Q: The target is a polyketide cyclase from a Paracoccaceae bacterium, with this sequence: MCSDFTSIRQNYDRALVAELPGGRTAYSYDGIDEFWMGLRASFPNAKFEVHHTIGLDEKMLSPRSAIRWSLSGKHDGLGAFGKPTGADVYIMGISHAEFGPRGIRREFTVFDEVAIWKQILLHSGEV

The starting minibinder is: NLLSEEEKEILRELVRAVFPEEEQEKALEFLEKNLEPDILMDFAEIYSGLLKNSKKYGWTEEEVKESMRRIMKQYIKINQ

Folding the sequences together gives this model.
Amino acid sequence: MCSDFTSIRQNYDRALVAELPGGRTAYSYDGIDEFWMGLRASFPNAKFEVHHTIGLDEKMLSPRSAIRWSLSGKHDGLGAFGKPTGADVYIMGISHAEFGPRGIRREFTVFDEVAIWKQILLHSGEV
Amino acid sequence: NLLSEEEKEILRELVRAVFPEEEQEKALEFLEKNLEPDILMDFAEIYSGLLKNSKKYGWTEEEVKESMRRIMKQYIKINQ
């Protein structure tokens, strides 16, 4: 179960820019949510863990927040990574938000999508 | 300014481990200037976590380094 970066109800600035893996850019909360839903759909029973959070308790003095997270589980749903294969997948990533006066104005998420595809393809035996 | 001297040494060790020699100076120039200490520690913890789990998931050490490099390169590209 992927974390909603704790802030589903937070205001996003109308000029929001979110940088997502694969060179993808989203300009609204709906685009960010679609990205995370696509990931969760591929790994619906996976364990999503937040290992570190900065900025939430310090947000009054800081223009930024970030989480370090991991995702571990099986590729057992139909989503961003195609038909389910049963592959065991492990990845780690960072998600980071920059705040302006009207809410989150810039966000990025980094993790290794290539590693996800490698784990899926090696499991499937399609080599 | 953002990183202490000890934190800069951690960063240098990480970059030496995961970046090709010809890319290291440019990566360090950007990261020493712009990387926050907590994000550096997150990078170090990611690298450590990938190494710890590599055997379970069938990754070689080189594959772990390549994965960490891809993560760090994404960060650099997004924040330039």

A: All structures and binding effects here come from predicted complexes and are computed, not measured.

Q: What happens to the binder with glutamine in place of Ile46 and arginine in place of Tyr57?

A: Predicted affinity is far lower. Both positions lie on the binder's third helix, where Ile46 rests against the target's Arg68, Met92, Gly93 and Ile94, and Tyr57 against its Asp88 and Tyr90. The variant cannot be placed reliably, so its new contacts are unknown.

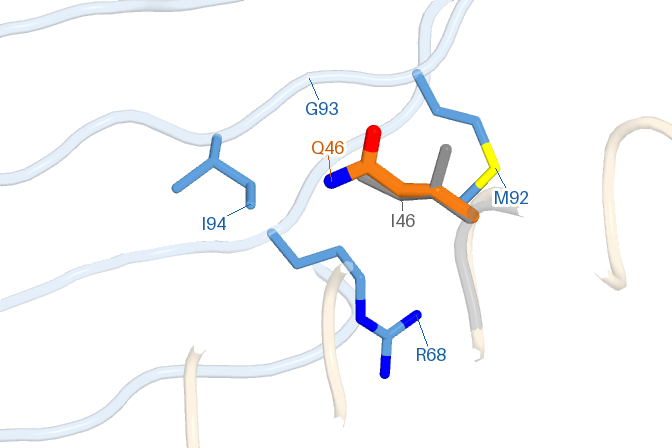
Glutamine (orange) in place of Ile46 (gray), laid onto the earlier pose, with target Arg68, Met92, Gly93 and Ile94 in blue. Each close-up shows one of several predicted models, with close polar atoms joined by dashes; the description keeps to bonds found in a majority of the models.

Q: And glutamine in place of Ile46 alone?

A: That is also strongly disfavored by the calculation, with no dependable binding pose. A polar amide probably suits the hydrophobic surface of target Met92 and Ile94 poorly.

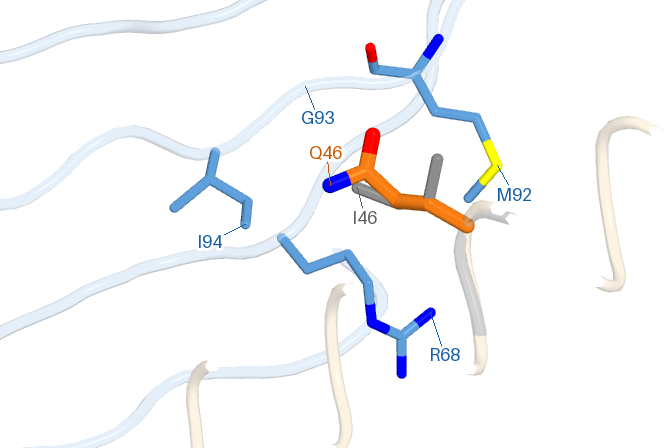
Glutamine in place of Ile46, overlaid on the earlier pose beside target Arg68, Met92 and Ile94.

Q: What about just arginine in place of Tyr57?

A: It too is expected to hurt greatly, and the binder's placement is uncertain. A flexible, charged side chain may be a poor substitute for an aromatic ring lying against target Tyr90.

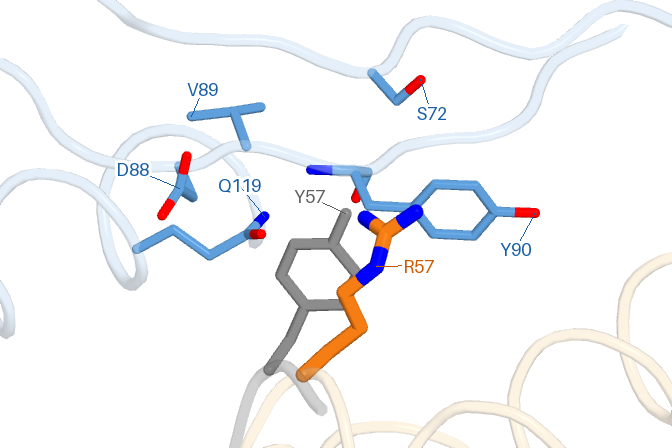
Arginine in place of Tyr57, overlaid on the earlier pose near target Asp88 and Tyr90.

Q: How does alanine in place of Gly49 fare, with proline in place of Arg70?

A: The predicted effect is strongly negative, and no trustworthy pose emerges. Gly49 only grazes target Tyr90 and Met92, whereas Arg70, on the fourth helix, touches target Val114 and forms a salt bridge with Asp112. Proline removes that charge and may distort the helix, though neither mutation is tested alone.

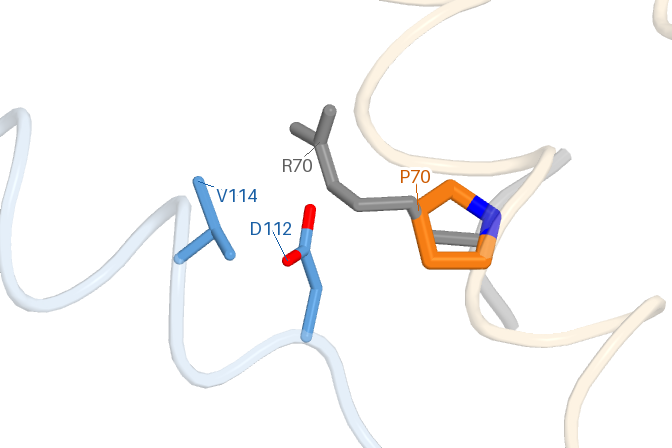
Proline in place of Arg70, overlaid on the earlier pose by target Asp112 and Val114.

Q: What about glutamate in place of both Met41 and Gly49?

A: Predicted affinity is higher, making this the best design so far. Met41 has no consistent partner, while Glu41 brushes target His52. Glu49 settles against target Met92, which glycine hardly reaches, although the binder's Tyr57 loses touch with target Asp88. Added contact and a steadier helix without glycine could both contribute, but the credit cannot be divided.

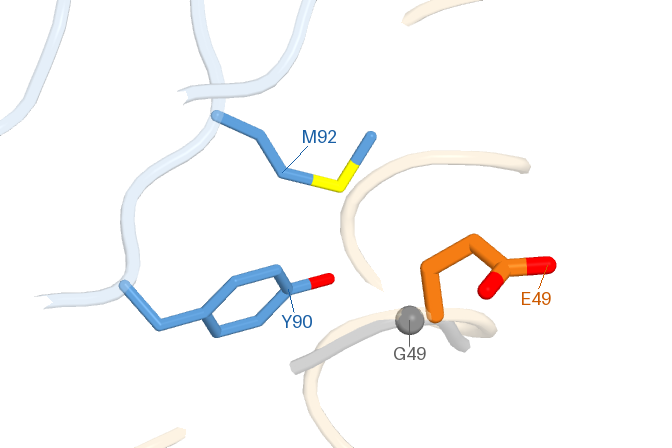
Glutamate in place of Gly49, with target Tyr90 and Met92.

Q: Building on that, what about proline in place of Glu49 and tyrosine in place of Ile78?

A: This variant is predicted to be highly deleterious. Beforehand, Glu49 meets target Met92, and Ile78 meets target Glu19 and Phe108; afterward the pose is unresolved. A mid-helix proline is a plausible cause, though the larger tyrosine could also crowd its neighbors.

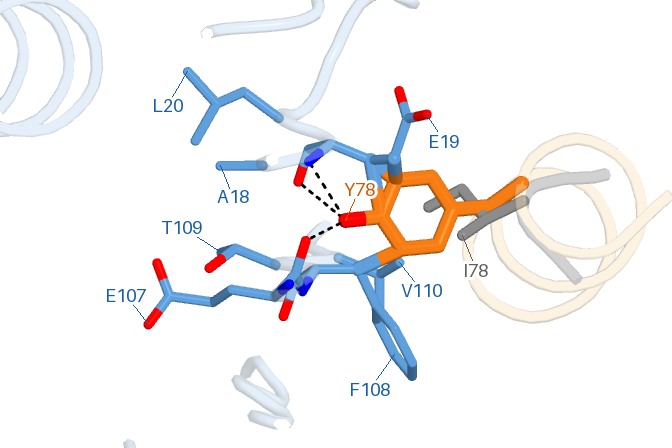
Tyrosine in place of Ile78, near target Glu19, Phe108 and Val110.

Q: And glutamine in place of Asn53 with glutamate in place of Ser67?

A: The calculation strongly disfavors the pair and finds no convincing pose. Asn53 hydrogen-bonds to target Tyr90, and Ser67 to target Asp112. Longer side chains may spoil both bonds, and glutamate could repel that aspartate.

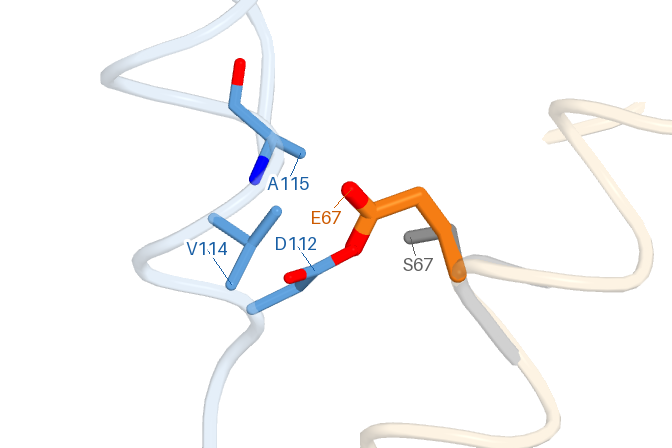
Glutamate in place of Ser67, overlaid on the earlier pose near target Asp112, Val114 and Ala115.

Q: What comes of serine in place of Leu50 and methionine in place of Arg70?

A: Predicted affinity is lower. Leu50 leans on target Tyr90, but serine finds no lasting contact. Met70 only skims target Asp112, giving up arginine's salt bridge and its contact with target Val114. These losses apparently outweigh any relief from removing a positive charge near target Lys118.

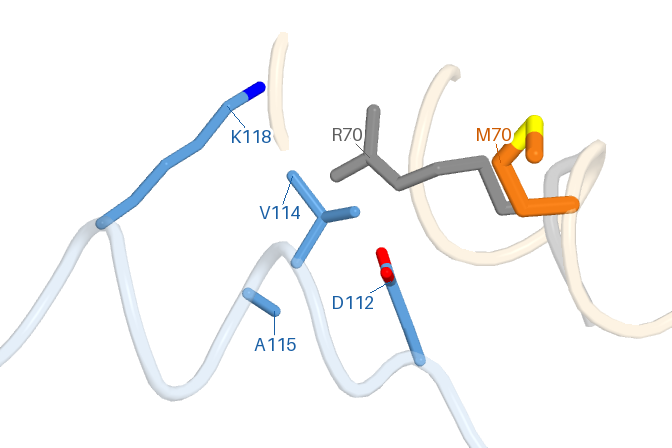
Methionine in place of Arg70, with target Asp112, Val114 and Lys118.

Q: What does glutamine in place of Asp42 do?

A: It is expected to help, and it joins Glu41 and Glu49 in the best design so far. On the third helix, Asp42 has a hydrogen bond to target His52 and a salt bridge to Arg68. Glutamine gives up both, yet still lies against the target's Arg68 and Ile94 and now reaches Ile54. This partly hydrophobic patch may prefer a neutral residue, since burying a charge is costly.

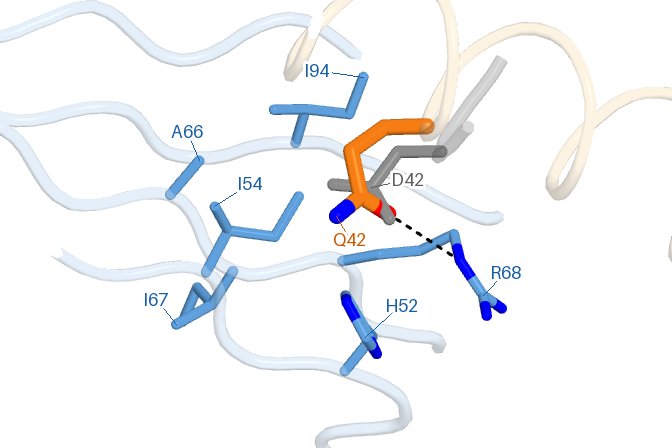
Glutamine in place of Asp42, among target His52, Ile54, Arg68 and Ile94.

Q: And proline in place of Phe43?

A: The predicted effect is large and negative. Proline touches target Ile94 as phenylalanine does, but the binder's Glu36 loses its hydrogen bond to target His96. Removing a large ring and a backbone hydrogen-bond donor probably unsettles the third helix.

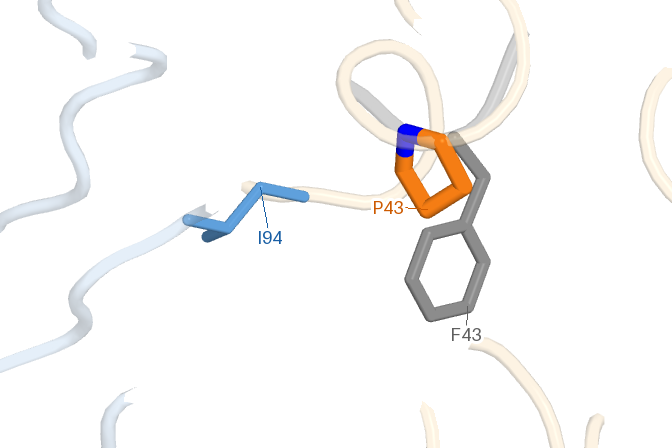
Proline in place of Phe43, beside target Ile94.

Q: How about tryptophan in place of both Ile39 and Tyr57?

A: Predicted affinity is much lower, with no reliable placement. Ile39 sits against target His96 and Tyr57 against target Tyr90. Either site might lack room for tryptophan's double ring.

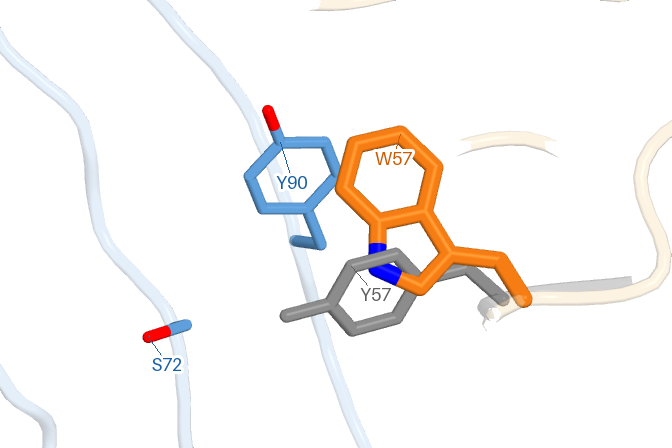
Tryptophan in place of Tyr57, overlaid on the earlier pose near target Ser72 and Tyr90.

Q: What about leucine in place of Glu36 and lysine in place of Ile71?

A: Together they are expected to hurt badly, and the pose becomes uncertain. Glu36, in a binder loop, forms a salt bridge with target Arg64 and a hydrogen bond with His96, which leucine's side chain cannot do. Ile71 lies on target Phe111, where lysine would presumably bring a charge into a nonpolar contact.

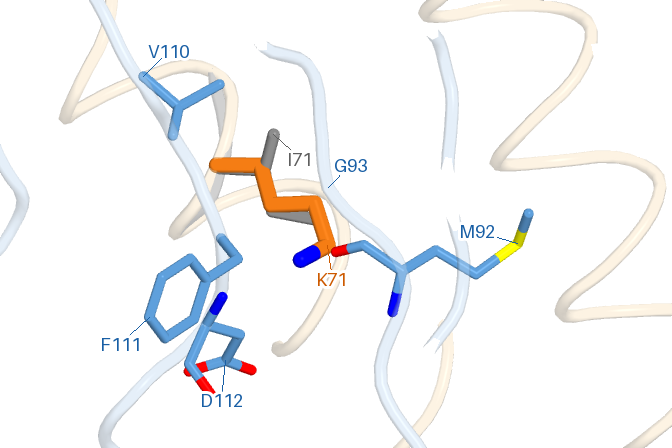
Lysine in place of Ile71, overlaid on the earlier pose near target Met92, Phe111 and Asp112.

Q: And lysine in place of Gln42?

A: This mutation is heavily disfavored by the calculation. Glutamine nestles among the target's Ile54, Arg68 and Ile94, while the lysine variant has no clear pose. A positive charge beside that arginine and those hydrophobic side chains is the likely problem.

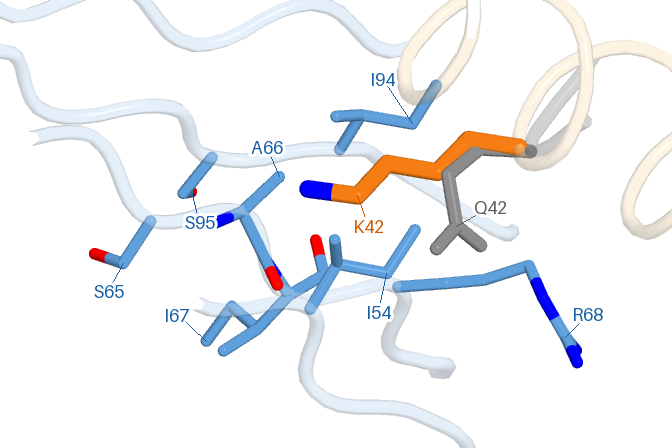
Lysine in place of Gln42, overlaid on the earlier pose among target Ile54, Arg68 and Ile94.

Q: What happens with aspartate in place of Phe43?

A: Predicted affinity is far lower. The binder adopts a different pose, in which Asp43 forms a salt bridge with target Arg40 and the contact with target Ile94 is gone. Together with the proline result, this suggests that the original arrangement relies on a large hydrophobic residue here.

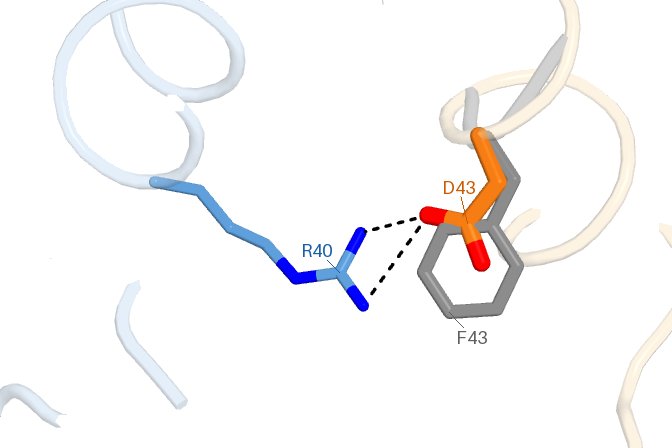
Aspartate in place of Phe43 near target Arg40, with the old binder laid onto the new pose.

Q: How about glutamine in place of Glu66 and tyrosine in place of Ser67?

A: The predicted effect is negative. Position 66 trades a salt bridge with target Lys118 for a faint touch on Asp112. Tyr67 loses serine's hydrogen bond to that aspartate, but contacts the target's Ile91, Met92, Asp112 and Ala115 and hydrogen-bonds to the Met92 backbone. Among other shifts, binder Glu63 pairs with target Lys118, and binder Trp59 leaves target Gln119. With so much gained, the contacts do not readily explain the decline.

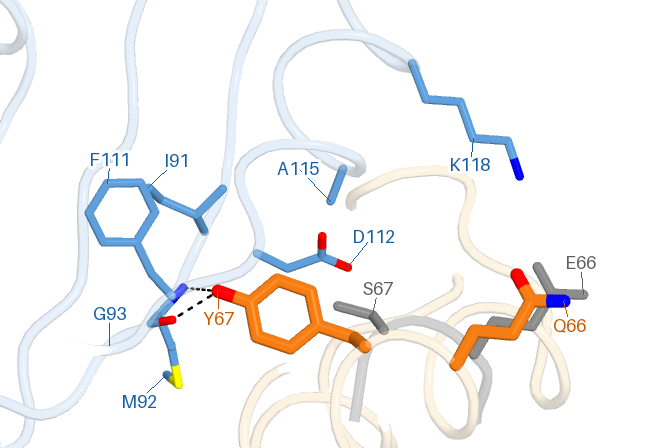
Tyrosine in place of Ser67 and glutamine in place of Glu66, with target Met92, Asp112 and Lys118.

Q: And aspartate in place of Glu36 with leucine in place of Glu49?

A: They are predicted to be very deleterious, leaving no credible pose. Aspartate keeps the charge but may be too short to reach the target's Arg64 and His96. Leucine seems chemically compatible with target Met92, which Glu49 touches, but its effect cannot be separated.

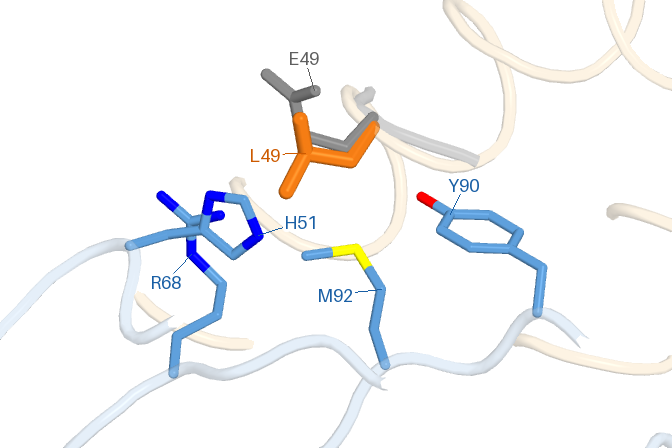
Leucine in place of Glu49, overlaid on the earlier pose near target Arg68, Tyr90 and Met92.

Q: What about valine in place of Gln42 and alanine in place of Ile46?

A: The pair is favored by the calculation, and both enter the best design so far. Val42 keeps target Arg68 and Ile94 but releases Ile54, while Ala46 retains only target Met92. Elsewhere, binder Glu36 gains packing against target Arg64, Asp38 reaches target Leu56, and Glu41 hydrogen-bonds to target His52. Binder Glu49 parts from target Met92, and Glu66 from target Lys118. Smaller nonpolar side chains may let the helix seat better, though neither mutation can be credited alone.

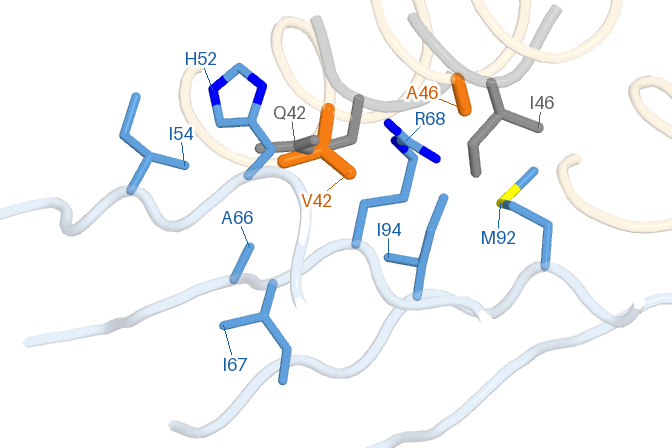
Valine in place of Gln42 and alanine in place of Ile46, with target Ile54, Arg68, Met92 and Ile94.

Q: What does tryptophan in place of Tyr75 do?

A: It is predicted to be about neutral, so tyrosine stays. Either ring on the fourth helix lies against target Phe108, suggesting that extra size adds little. Among the shifts elsewhere, the hydrogen bond to target His96 passes from binder Glu36 to Asp38.

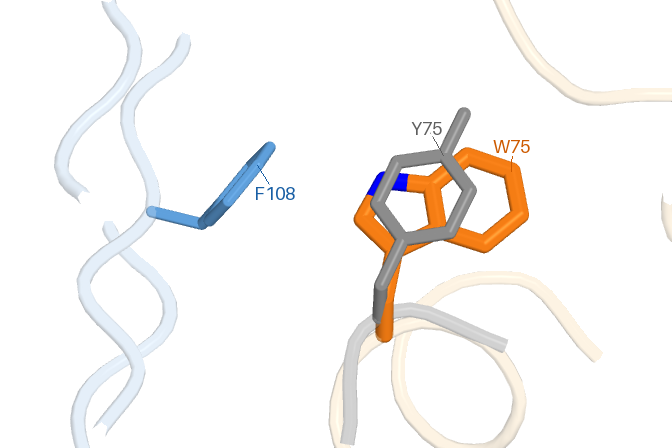
Tryptophan in place of Tyr75, beside target Phe108.

Q: And tryptophan in place of Ala46 with glycine in place of Gln74?

A: Predicted affinity is much lower. Trp46 extends beyond target Met92 to Gly93, Ile94, Val110 and Phe111, but Gly74 loses glutamine's contact with target Val110 and its hydrogen bond to the Phe111 backbone. Binder Asp38, Ile39 and Glu41 also lose interactions. Tryptophan may wedge the helix out of position, glycine may loosen its own helix, or both.

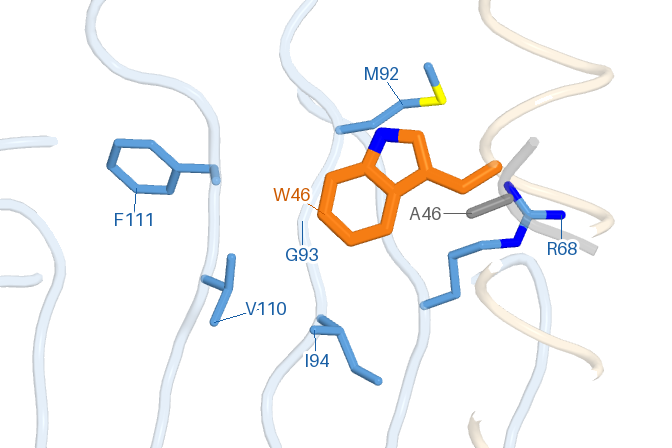
Tryptophan in place of Ala46, among target Met92, Ile94, Val110 and Phe111.

Q: Which design is best overall?

A: The one carrying Glu41, Val42, Ala46 and Glu49, whose predicted affinity is far higher than the starting design's and whose interface is modelled with confidence: NLLSEEEKEILRELVRAVFPEEEQEKALEFLEKNLEPDILEVFAEAYSELLKNSKKYGWTEEEVKESMRRIMKQYIKINQ

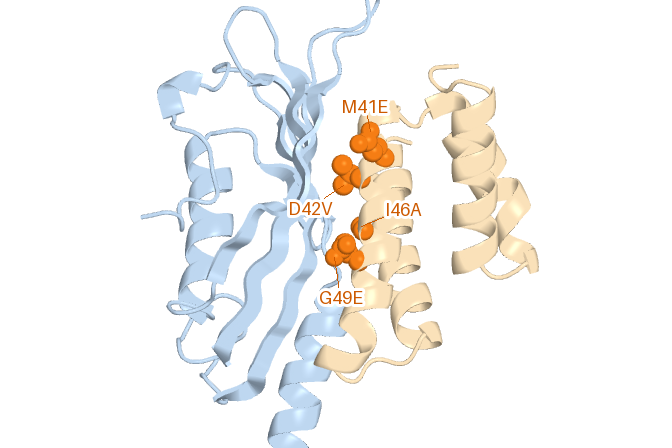
The final complex, with the target pale blue, the binder pale orange and the side chains that differ from the start as orange spheres.

Q: So what does this target want from a binder?

A: The predictions favor a nonpolar face on the third helix, laid across the target's strands. Compact Val42 and Ala46 work as a pair over target Ile94 and Met92, alongside a large hydrophobic Phe43, while Tyr57 supplies a ring for target Tyr90. On the fourth helix, Ile71 meets target Phe111, and Ile78 and an aromatic residue at 75 cover target Phe108.

Around that core, the favored design matches polar partners: Glu36 with target Arg64 and His96, Glu41 with target His52, Glu45 with target Arg68, Ser67 and Arg70 with target Asp112, and Gln74 with the target backbone. Their individual importance is less certain, because none is mutated alone.

The predictions argue against proline in these helices, lysine at 42, aspartate at 43, glutamine at 46 and arginine at 57. They also suggest that fit matters more than bulk, since variants with larger side chains can touch more of the target and still have lower predicted affinity.